# Engineering a nanobody against a bacterial DUF5666 protein

## The starting interface

The starting design was a 119-residue nanobody whose three binding loops (CDRs) lay against a short helix and the neighboring surface of its target, a bacterial DUF5666 domain-containing protein. All structures and outcomes described here were computed, and none was tested experimentally.

Target sequence: MQRLTLFAAGLVLSTGALAHHGWSEYQSDKPLDLSGTIEQAGYEQPHGFVRLKTADNKTWLVVLAPPSRMESRGLAREMLKPGQRATVHGYPHRSKSDELRAENITIEGKKTELR

Starting nanobody: EVQLQESGGGLVQAGGSLRLSCAASGRTDSIAYMGWFRQAPGKEREFVAEIRWSDGITYYADSVKGRFTISRDNAKNTVYLQMNSLKPEDTAVYYCAADLTGFGTYDYWGQGTQVTVSS

A model of the two together, with the target as the first chain:
Amino acid sequence: MQRLTLFAAGLVLSTGALAHHGWSEYQSDKPLDLSGTIEQAGYEQPHGFVRLKTADNKTWLVVLAPPSRMESRGLAREMLKPGQRATVHGYPHRSKSDELRAENITIEGKKTELR
Amino acid sequence: EVQLQESGGGLVQAGGSLRLSCAASGRTDSIAYMGWFRQAPGKEREFVAEIRWSDGITYYADSVKGRFTISRDNAKNTVYLQMNSLKPEDTAVYYCAADLTGFGTYDYWGQGTQVTVSS
């Protein structure tokens, strides 16, 4: 069930008040590519996340997909672990300068489409 | 804005087949994915399958891969779930759902159709 209002919990997405479902909060016309090392990850409803530390020492909150989508596309929980390098293609948040919603993530050469 | 109506549920013996249908109406030009979910008594609702509307690419839960097939008829704005080799553990209410963002946020749901697989 994706109609949770967990966005108020800071991890977000997808549904609630954003009622909006998150899409309008991101700059879909200005995609970014980030590469870095995962410092922290979550693999939970309503969607997973990684905190990705890039070479300039900035840490990004990268919003991923729901666990069921990640699993069905071959992105297992164990692939999202601290110390793991990742590359992400996604869309920055309109007002949060360190948040990105991922279209895909690449780990050890394996690209997973999240959208 | 999007309305979904399932049909095709029923009672079937283990090893049998059923085909579910879900007709979408309303603002269907905004649909990014259509999906099927199911909920067995006392369990959380779980993902079964989804199809990307733009190109027809499909994804499945491991528990149904190789037995179930999601497909679509673009002209009728209808998705189907062909369920083969049914098992008693497939017994559930099956829901059609629509994701308009493409990020897995299924905000539009049908009423559900019961599938019961007897041994």

Residues are numbered sequentially along each chain, not by an antibody convention. The target helix presented Arg69 and Arg73. Nanobody Glu50 formed salt bridges with both, Asp99 paired with Arg69, and Tyr33 contacted these arginines and the target's terminal Arg115. In CDR3, Phe103 rested against target Trp23, Arg101 and Arg115.

Each mutant was built from, and compared with, the best design so far, called the template. Substitutions always refer to the nanobody.

## CDR2 and CDR3 beside the target helix

The first mutant, Tyr59Phe/Thr105Ser, altered a tyrosine that leaned on target Arg73 and a threonine that grazed target Arg101. Predicted affinity was lower, and the starting design remained the template. No reliable binding arrangement emerged, so contacts could not explain the loss, and neither substitution could be blamed alone.

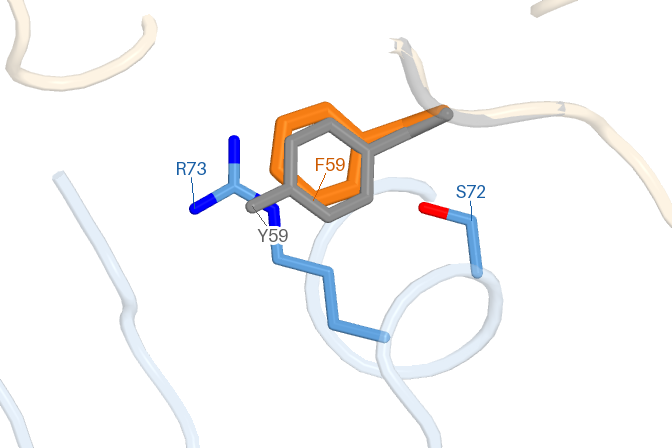
Tyr59Phe is overlaid on the template's pose near target Ser72 and Arg73, with the old side chain gray, the new one orange and target residues blue. The close-ups each come from a single predicted structure, whose polar contacts are dashed; the text counts only contacts that most of the models share.

Gly104Phe added a ring in CDR3, where glycine had only brushed target Pro66 and Arg69. The substitution was predicted to strengthen binding, and the mutant became the template. Phe104 packed against both residues, probably covering surface that glycine had left open. The nanobody also shifted: its Tyr59 gained contact with target Ser68, Arg69 and Ser72, while its Glu50 lost the salt bridge to Arg73.

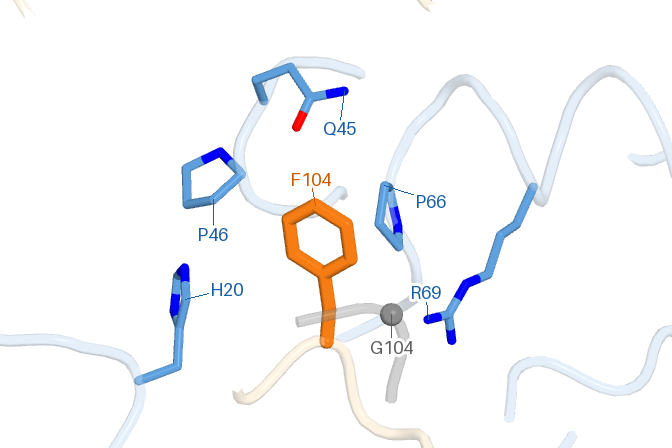
Gly104Phe is shown with target His20, Gln45, Pro46, Pro66 and Arg69.

## The loops facing the arginines

Tyr33Gln/Phe104Glu replaced two aromatic residues. Tyr33, in CDR1, had packed against target Arg69 and Arg115 and hydrogen-bonded to Arg73 and the Arg115 backbone; Phe104 had covered target Pro66 and Arg69. The modelled interaction became much weaker, and the mutant could not be placed with confidence. A negative charge might seem suited to an arginine-rich surface, but here it apparently could not compensate for the lost rings.

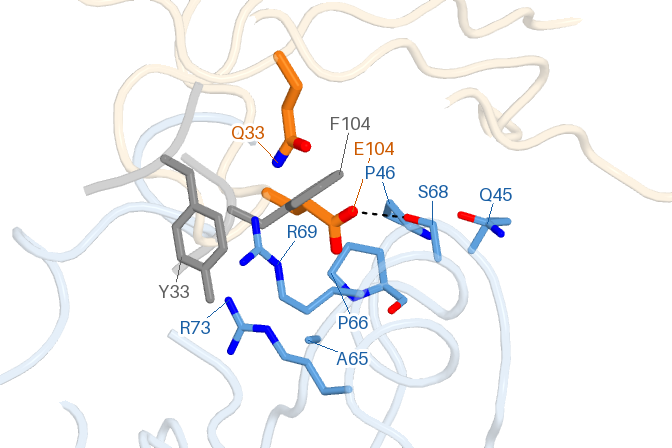
Tyr33Gln/Phe104Glu is shown with target residues including Pro66, Arg69 and Arg73.

Tyr33Trp put a larger aromatic group where tyrosine had met target Arg69, Arg73 and Arg115. It was computed to be strongly unfavorable, with no dependable pose. Tryptophan lacks the tyrosine hydroxyl and needs more room, so lost hydrogen bonding, crowding or both may have been responsible.

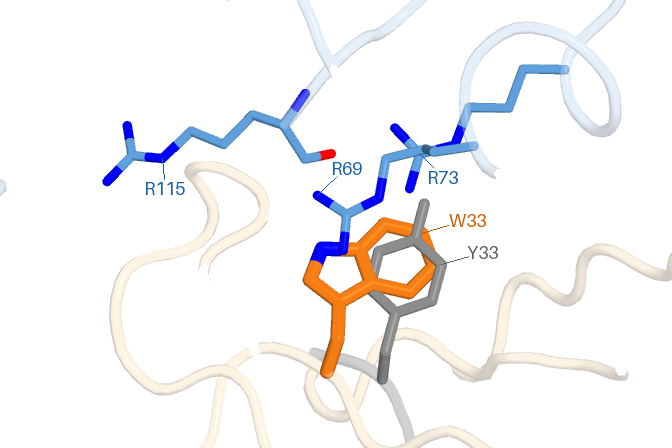
Tyr33Trp is shown beside target Arg69, Arg73 and Arg115.

Arg52Tyr/Phe104Leu removed a CDR2 positive charge lying near target Arg73 and exchanged the ring on target Pro66 and Arg69 for a branched side chain. This mutant underperformed badly in silico, and its position on the target was uncertain. Any relief of charge repulsion was presumably outweighed by tyrosine's bulk or a poorer fit of leucine.

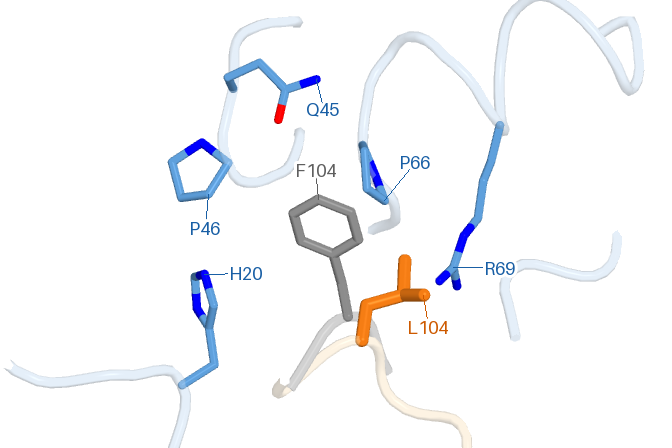
Phe104Leu is overlaid on the template's pose near target Pro46, Pro66 and Arg69.

In Tyr59Trp/Gly102Asp, the original tyrosine had lain along target Ser68, Arg69 and Ser72 and hydrogen-bonded to Arg73, while the glycine backbone had hydrogen-bonded to Arg69. Predicted affinity was far lower, and no convincing complex was obtained. Both substitutions added bulk near the helix, and aspartate may also have restricted a loop shape available to glycine, but their effects were not separated.

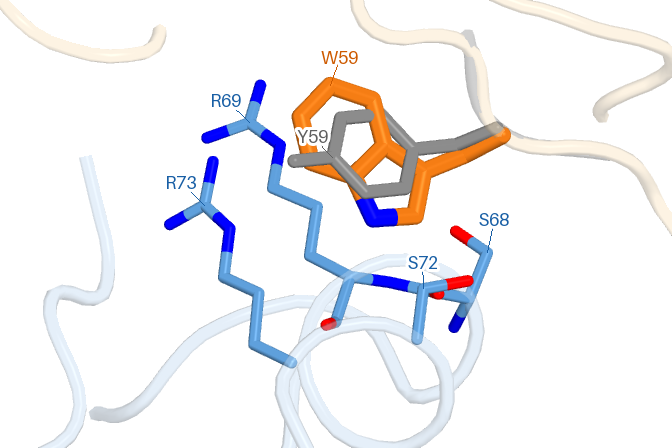
Tyr59Trp is overlaid on the template's pose beside target Ser68, Arg69, Ser72 and Arg73.

Tyr33Gln was then made alone, replacing the ring that contacted target Arg69, Arg73 and Arg115. It was predicted to weaken binding greatly and gave no trustworthy pose. Glutamine can form hydrogen bonds but offers no aromatic face. Together with the tryptophan result, this suggested that the site needed tyrosine's particular combination of ring size and hydroxyl.

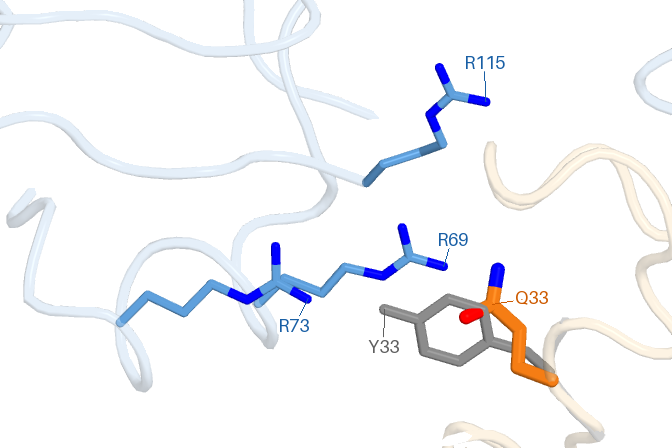
Tyr33Gln is overlaid on the template's pose among target Arg69, Arg73 and Arg115.

## The aromatic pair in CDR3

Phe104Tyr added a hydroxyl to the ring resting on target Pro66 and Arg69. The mutant underperformed in silico against the template, which still carried only Gly104Phe. Tyr104 kept the Pro66 contact, touched target Pro46 and hydrogen-bonded to Gln45, but left Arg69. The new hydrogen bond apparently did not repay the lost packing or the cost of drawing a hydroxyl out of water.

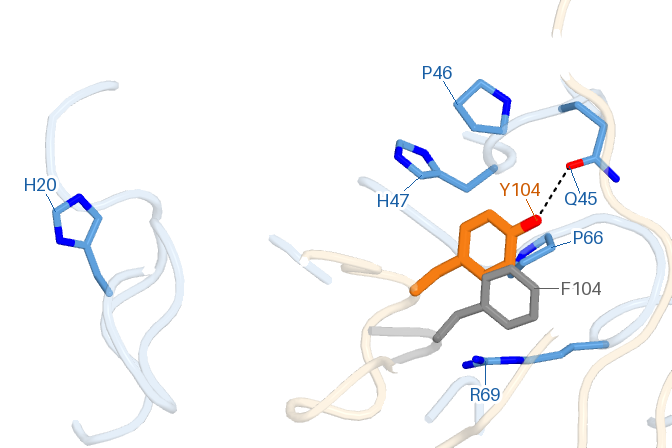
Phe104Tyr is shown with target residues including Gln45, Pro46, Pro66 and Arg69.

Phe103Gln/Phe104Gln made both positions polar. Phe103 had nestled against target Trp23, Tyr91, Arg101 and Arg115, and Phe104 against Pro66 and Arg69. The pair was computed to be highly unfavorable, leaving no well-defined complex. Flexible amides were probably poor replacements for flat rings against aromatic, proline and arginine side chains.

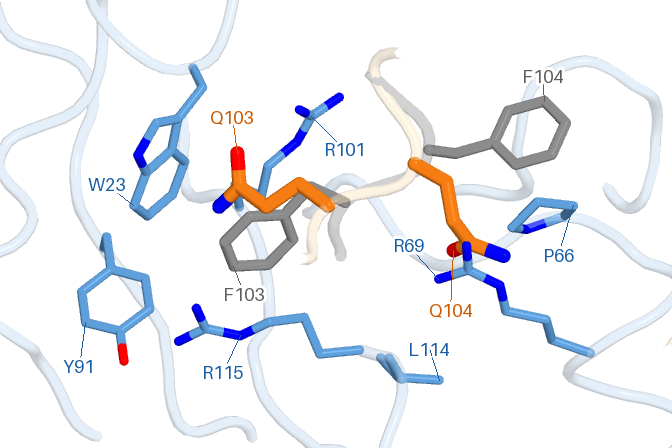
Phe103Gln/Phe104Gln is overlaid on the template's pose near target Trp23, Pro66, Arg69, Tyr91, Arg101 and Arg115.

## Position 59 and the helix surface

Arg52Asn/Tyr59Asp changed the arginine near target Arg73 and the tyrosine that contacted target Ser68, Arg69, Ser72 and Arg73. The modelled interaction weakened. Asp59 still touched Ser68 and Arg69 and hydrogen-bonded to Ser72, whereas Asn52 scarcely reached Arg73. Elsewhere, nanobody Tyr33 lost its hydrogen bond to the Arg115 backbone, and Asp99 its salt bridge to Arg69. These indirect losses may have outweighed the more complementary charge.

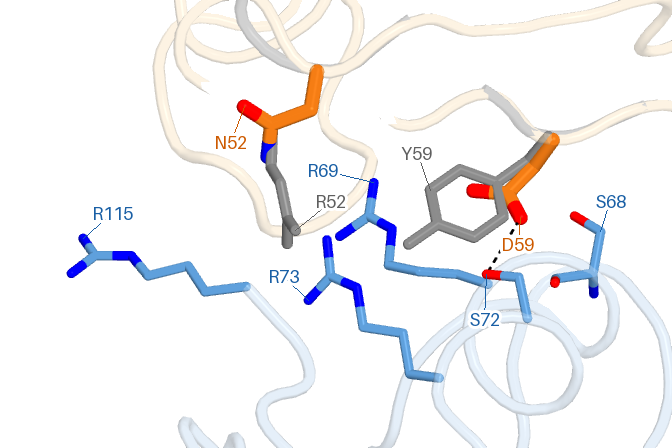
Arg52Asn/Tyr59Asp is shown near target Ser68, Arg69, Ser72 and Arg73, with the template overlaid on the new pose.

Tyr59Phe/Phe104Ala removed the hydroxyl from the tyrosine that hydrogen-bonded to target Arg73 and trimmed the side chain on target Pro66 and Arg69 to a methyl group. Predicted affinity was higher, and both substitutions entered the template. Phe59 retained packing against Ser68, Arg69 and Ser72 without the hydrogen bond, Ala104 touched Pro66, and framework Phe47 gained contact with target Gln45. The contacts did not clearly explain the gain. Since Tyr59Phe had also appeared in an unfavorable mutant, its value may have depended on the accompanying residues.

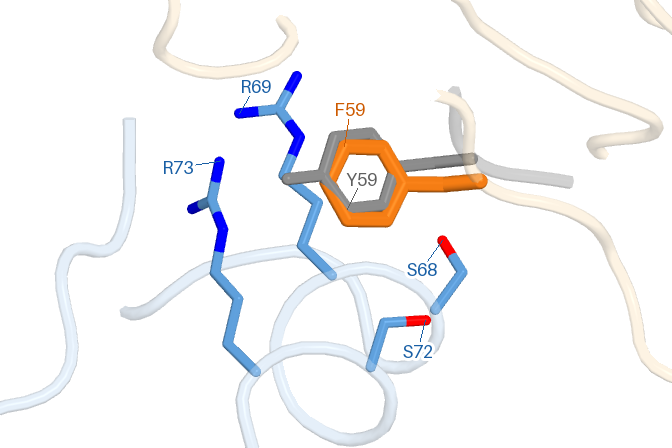
Tyr59Phe is shown against target Ser68, Arg69, Ser72 and Arg73.

## The Trp23 patch and the neighboring arginines

Glu50Tyr/Phe103Leu replaced the acid paired with target Arg69 and the ring lying against target Trp23, Tyr91, Arg101 and Arg115; the Phe103 backbone had also hydrogen-bonded to Arg101. The combination was predicted to weaken binding severely. The nanobody adopted a different pose, with Tyr50 on target Gln45 and Pro46, and Leu103 against His47, Leu61, Val63 and Glu99. The relocation suggested that at least one of the original residues had anchored the earlier pose.

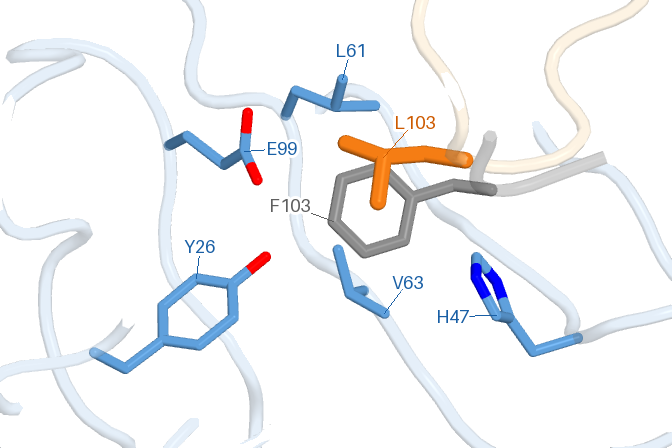
Phe103Leu is shown near target His47, Leu61, Val63 and Glu99, with the template overlaid on the new pose.

Phe103Gln changed only the ring on the target's Trp23 patch. The modelled interaction grew far weaker. Gln103 hydrogen-bonded to target His47 instead, and the nanobody shifted: Tyr33 lost its hydrogen bond to Arg73 and its packing on Arg115, and Glu50 parted from Arg69. The ring at position 103 thus seemed to help hold the other loops in register.

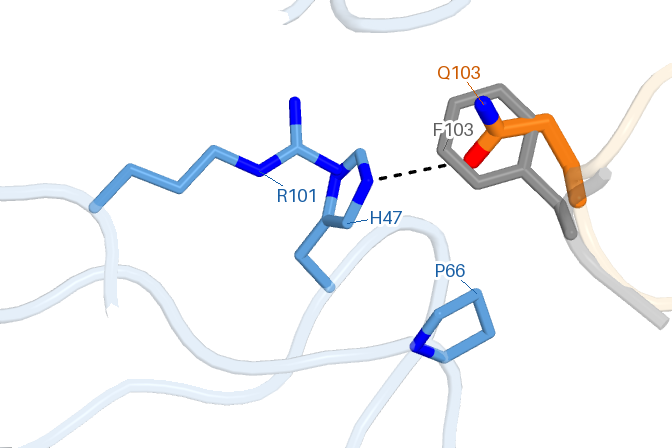
Phe103Gln is shown near target His47, Pro66 and Arg101, with the template overlaid on the new pose.

Phe103Trp/Ala104Phe enlarged the ring on that same patch and restored phenylalanine where alanine had touched target Pro66. The mutant outperformed the template in silico and replaced it. Trp103 kept the earlier packing and reached target Ala102 and Glu103, though the backbone hydrogen bond to Arg101 disappeared; Phe104 covered Pro66 and Arg69. As the pose shifted, nanobody Glu50 regained its salt bridge to Arg73, while Phe47 left target Gln45, Phe59 left Ser68, and Arg52 lost a hydrogen bond to the Arg115 backbone. Broader aromatic packing and the recovered salt bridge plausibly explained the gain, which belonged to the pair jointly.

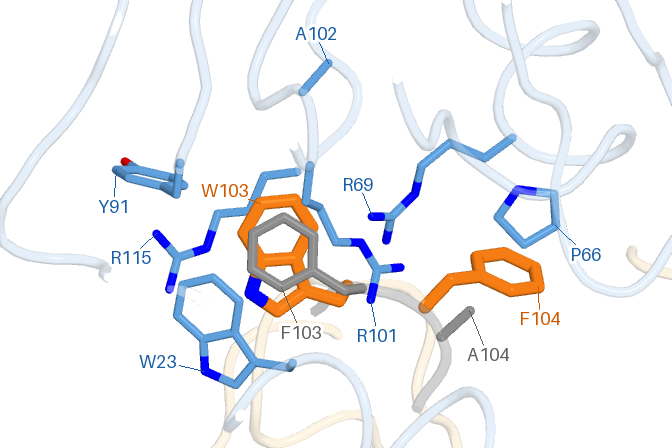
Phe103Trp/Ala104Phe is shown with target Trp23, Pro66, Arg69, Tyr91, Arg101, Ala102 and Arg115.

Glu50Asp shortened the side chain bridging target Arg69 and Arg73 by one methylene group. It was computed to be very unfavorable, and no reliable pose was found. Because the charge was unchanged, the likely problem was insufficient reach or altered salt-bridge geometry.

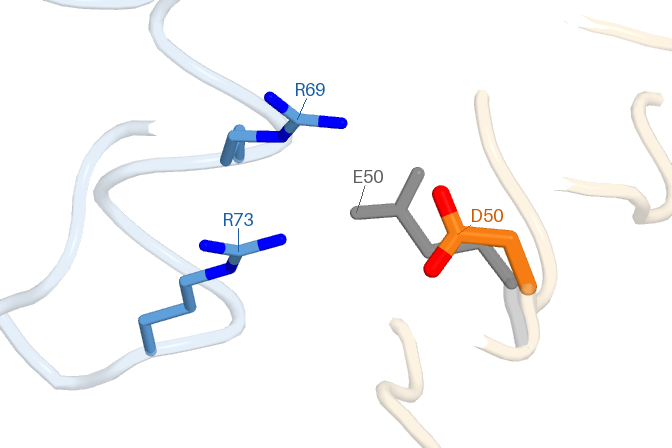
Glu50Asp is overlaid on the template's pose beside target Arg69 and Arg73.

Tyr33Ser/Phe104Leu exchanged the tyrosine among target Arg69, Arg73 and Arg115 and the phenylalanine on Pro66 and Arg69. Predicted affinity was much lower, so the template was retained. The binding arrangement was again uncertain. The result was consistent with the earlier sensitivity of Tyr33, although leucine may also have contributed.

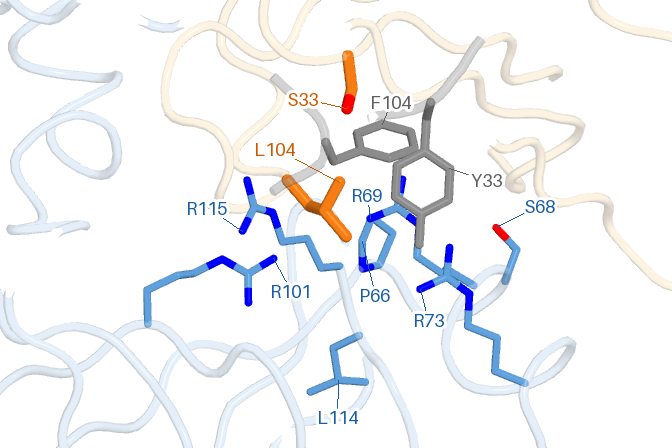
Tyr33Ser/Phe104Leu is shown with target residues including Pro66, Arg69, Arg73 and Arg115.

## The interface as a whole

The best design carried Tyr59Phe/Phe103Trp/Gly104Phe relative to the starting nanobody. Its predicted affinity was far higher than at the start, and its interface was modelled with confidence.

Final nanobody: EVQLQESGGGLVQAGGSLRLSCAASGRTDSIAYMGWFRQAPGKEREFVAEIRWSDGITFYADSVKGRFTISRDNAKNTVYLQMNSLKPEDTAVYYCAADLTGWFTYDYWGQGTQVTVSS

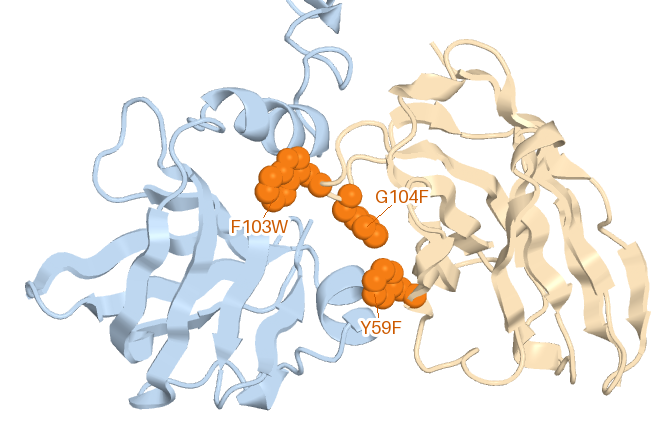
The final complex is shown with the target pale blue, the nanobody pale orange and the side chains that differ from the start as orange spheres.

The predictions favored a binder that met this target's arginines with aromatic rings and precisely placed acids. Position 33 called for tyrosine, packing against target Arg69 and Arg115 while hydrogen-bonding to Arg73. Position 50 called for the length of glutamate, with nanobody Asp99 and the Gly102 backbone also engaging Arg69. Position 103 suited a large aromatic side chain on the target's Trp23 patch, and the best combination was Trp103 beside Phe104. At position 104, phenylalanine was preferred to glycine or tyrosine, although alanine served alongside Phe59. Position 59 accommodated tyrosine or phenylalanine.

The predictions argued against replacing Tyr33, shortening Glu50 or introducing polar side chains at positions 103 and 104. They also gave no support to adding acids simply because the site was positively charged: every mutant with an acid at a new position underperformed in silico, though each also carried a second substitution.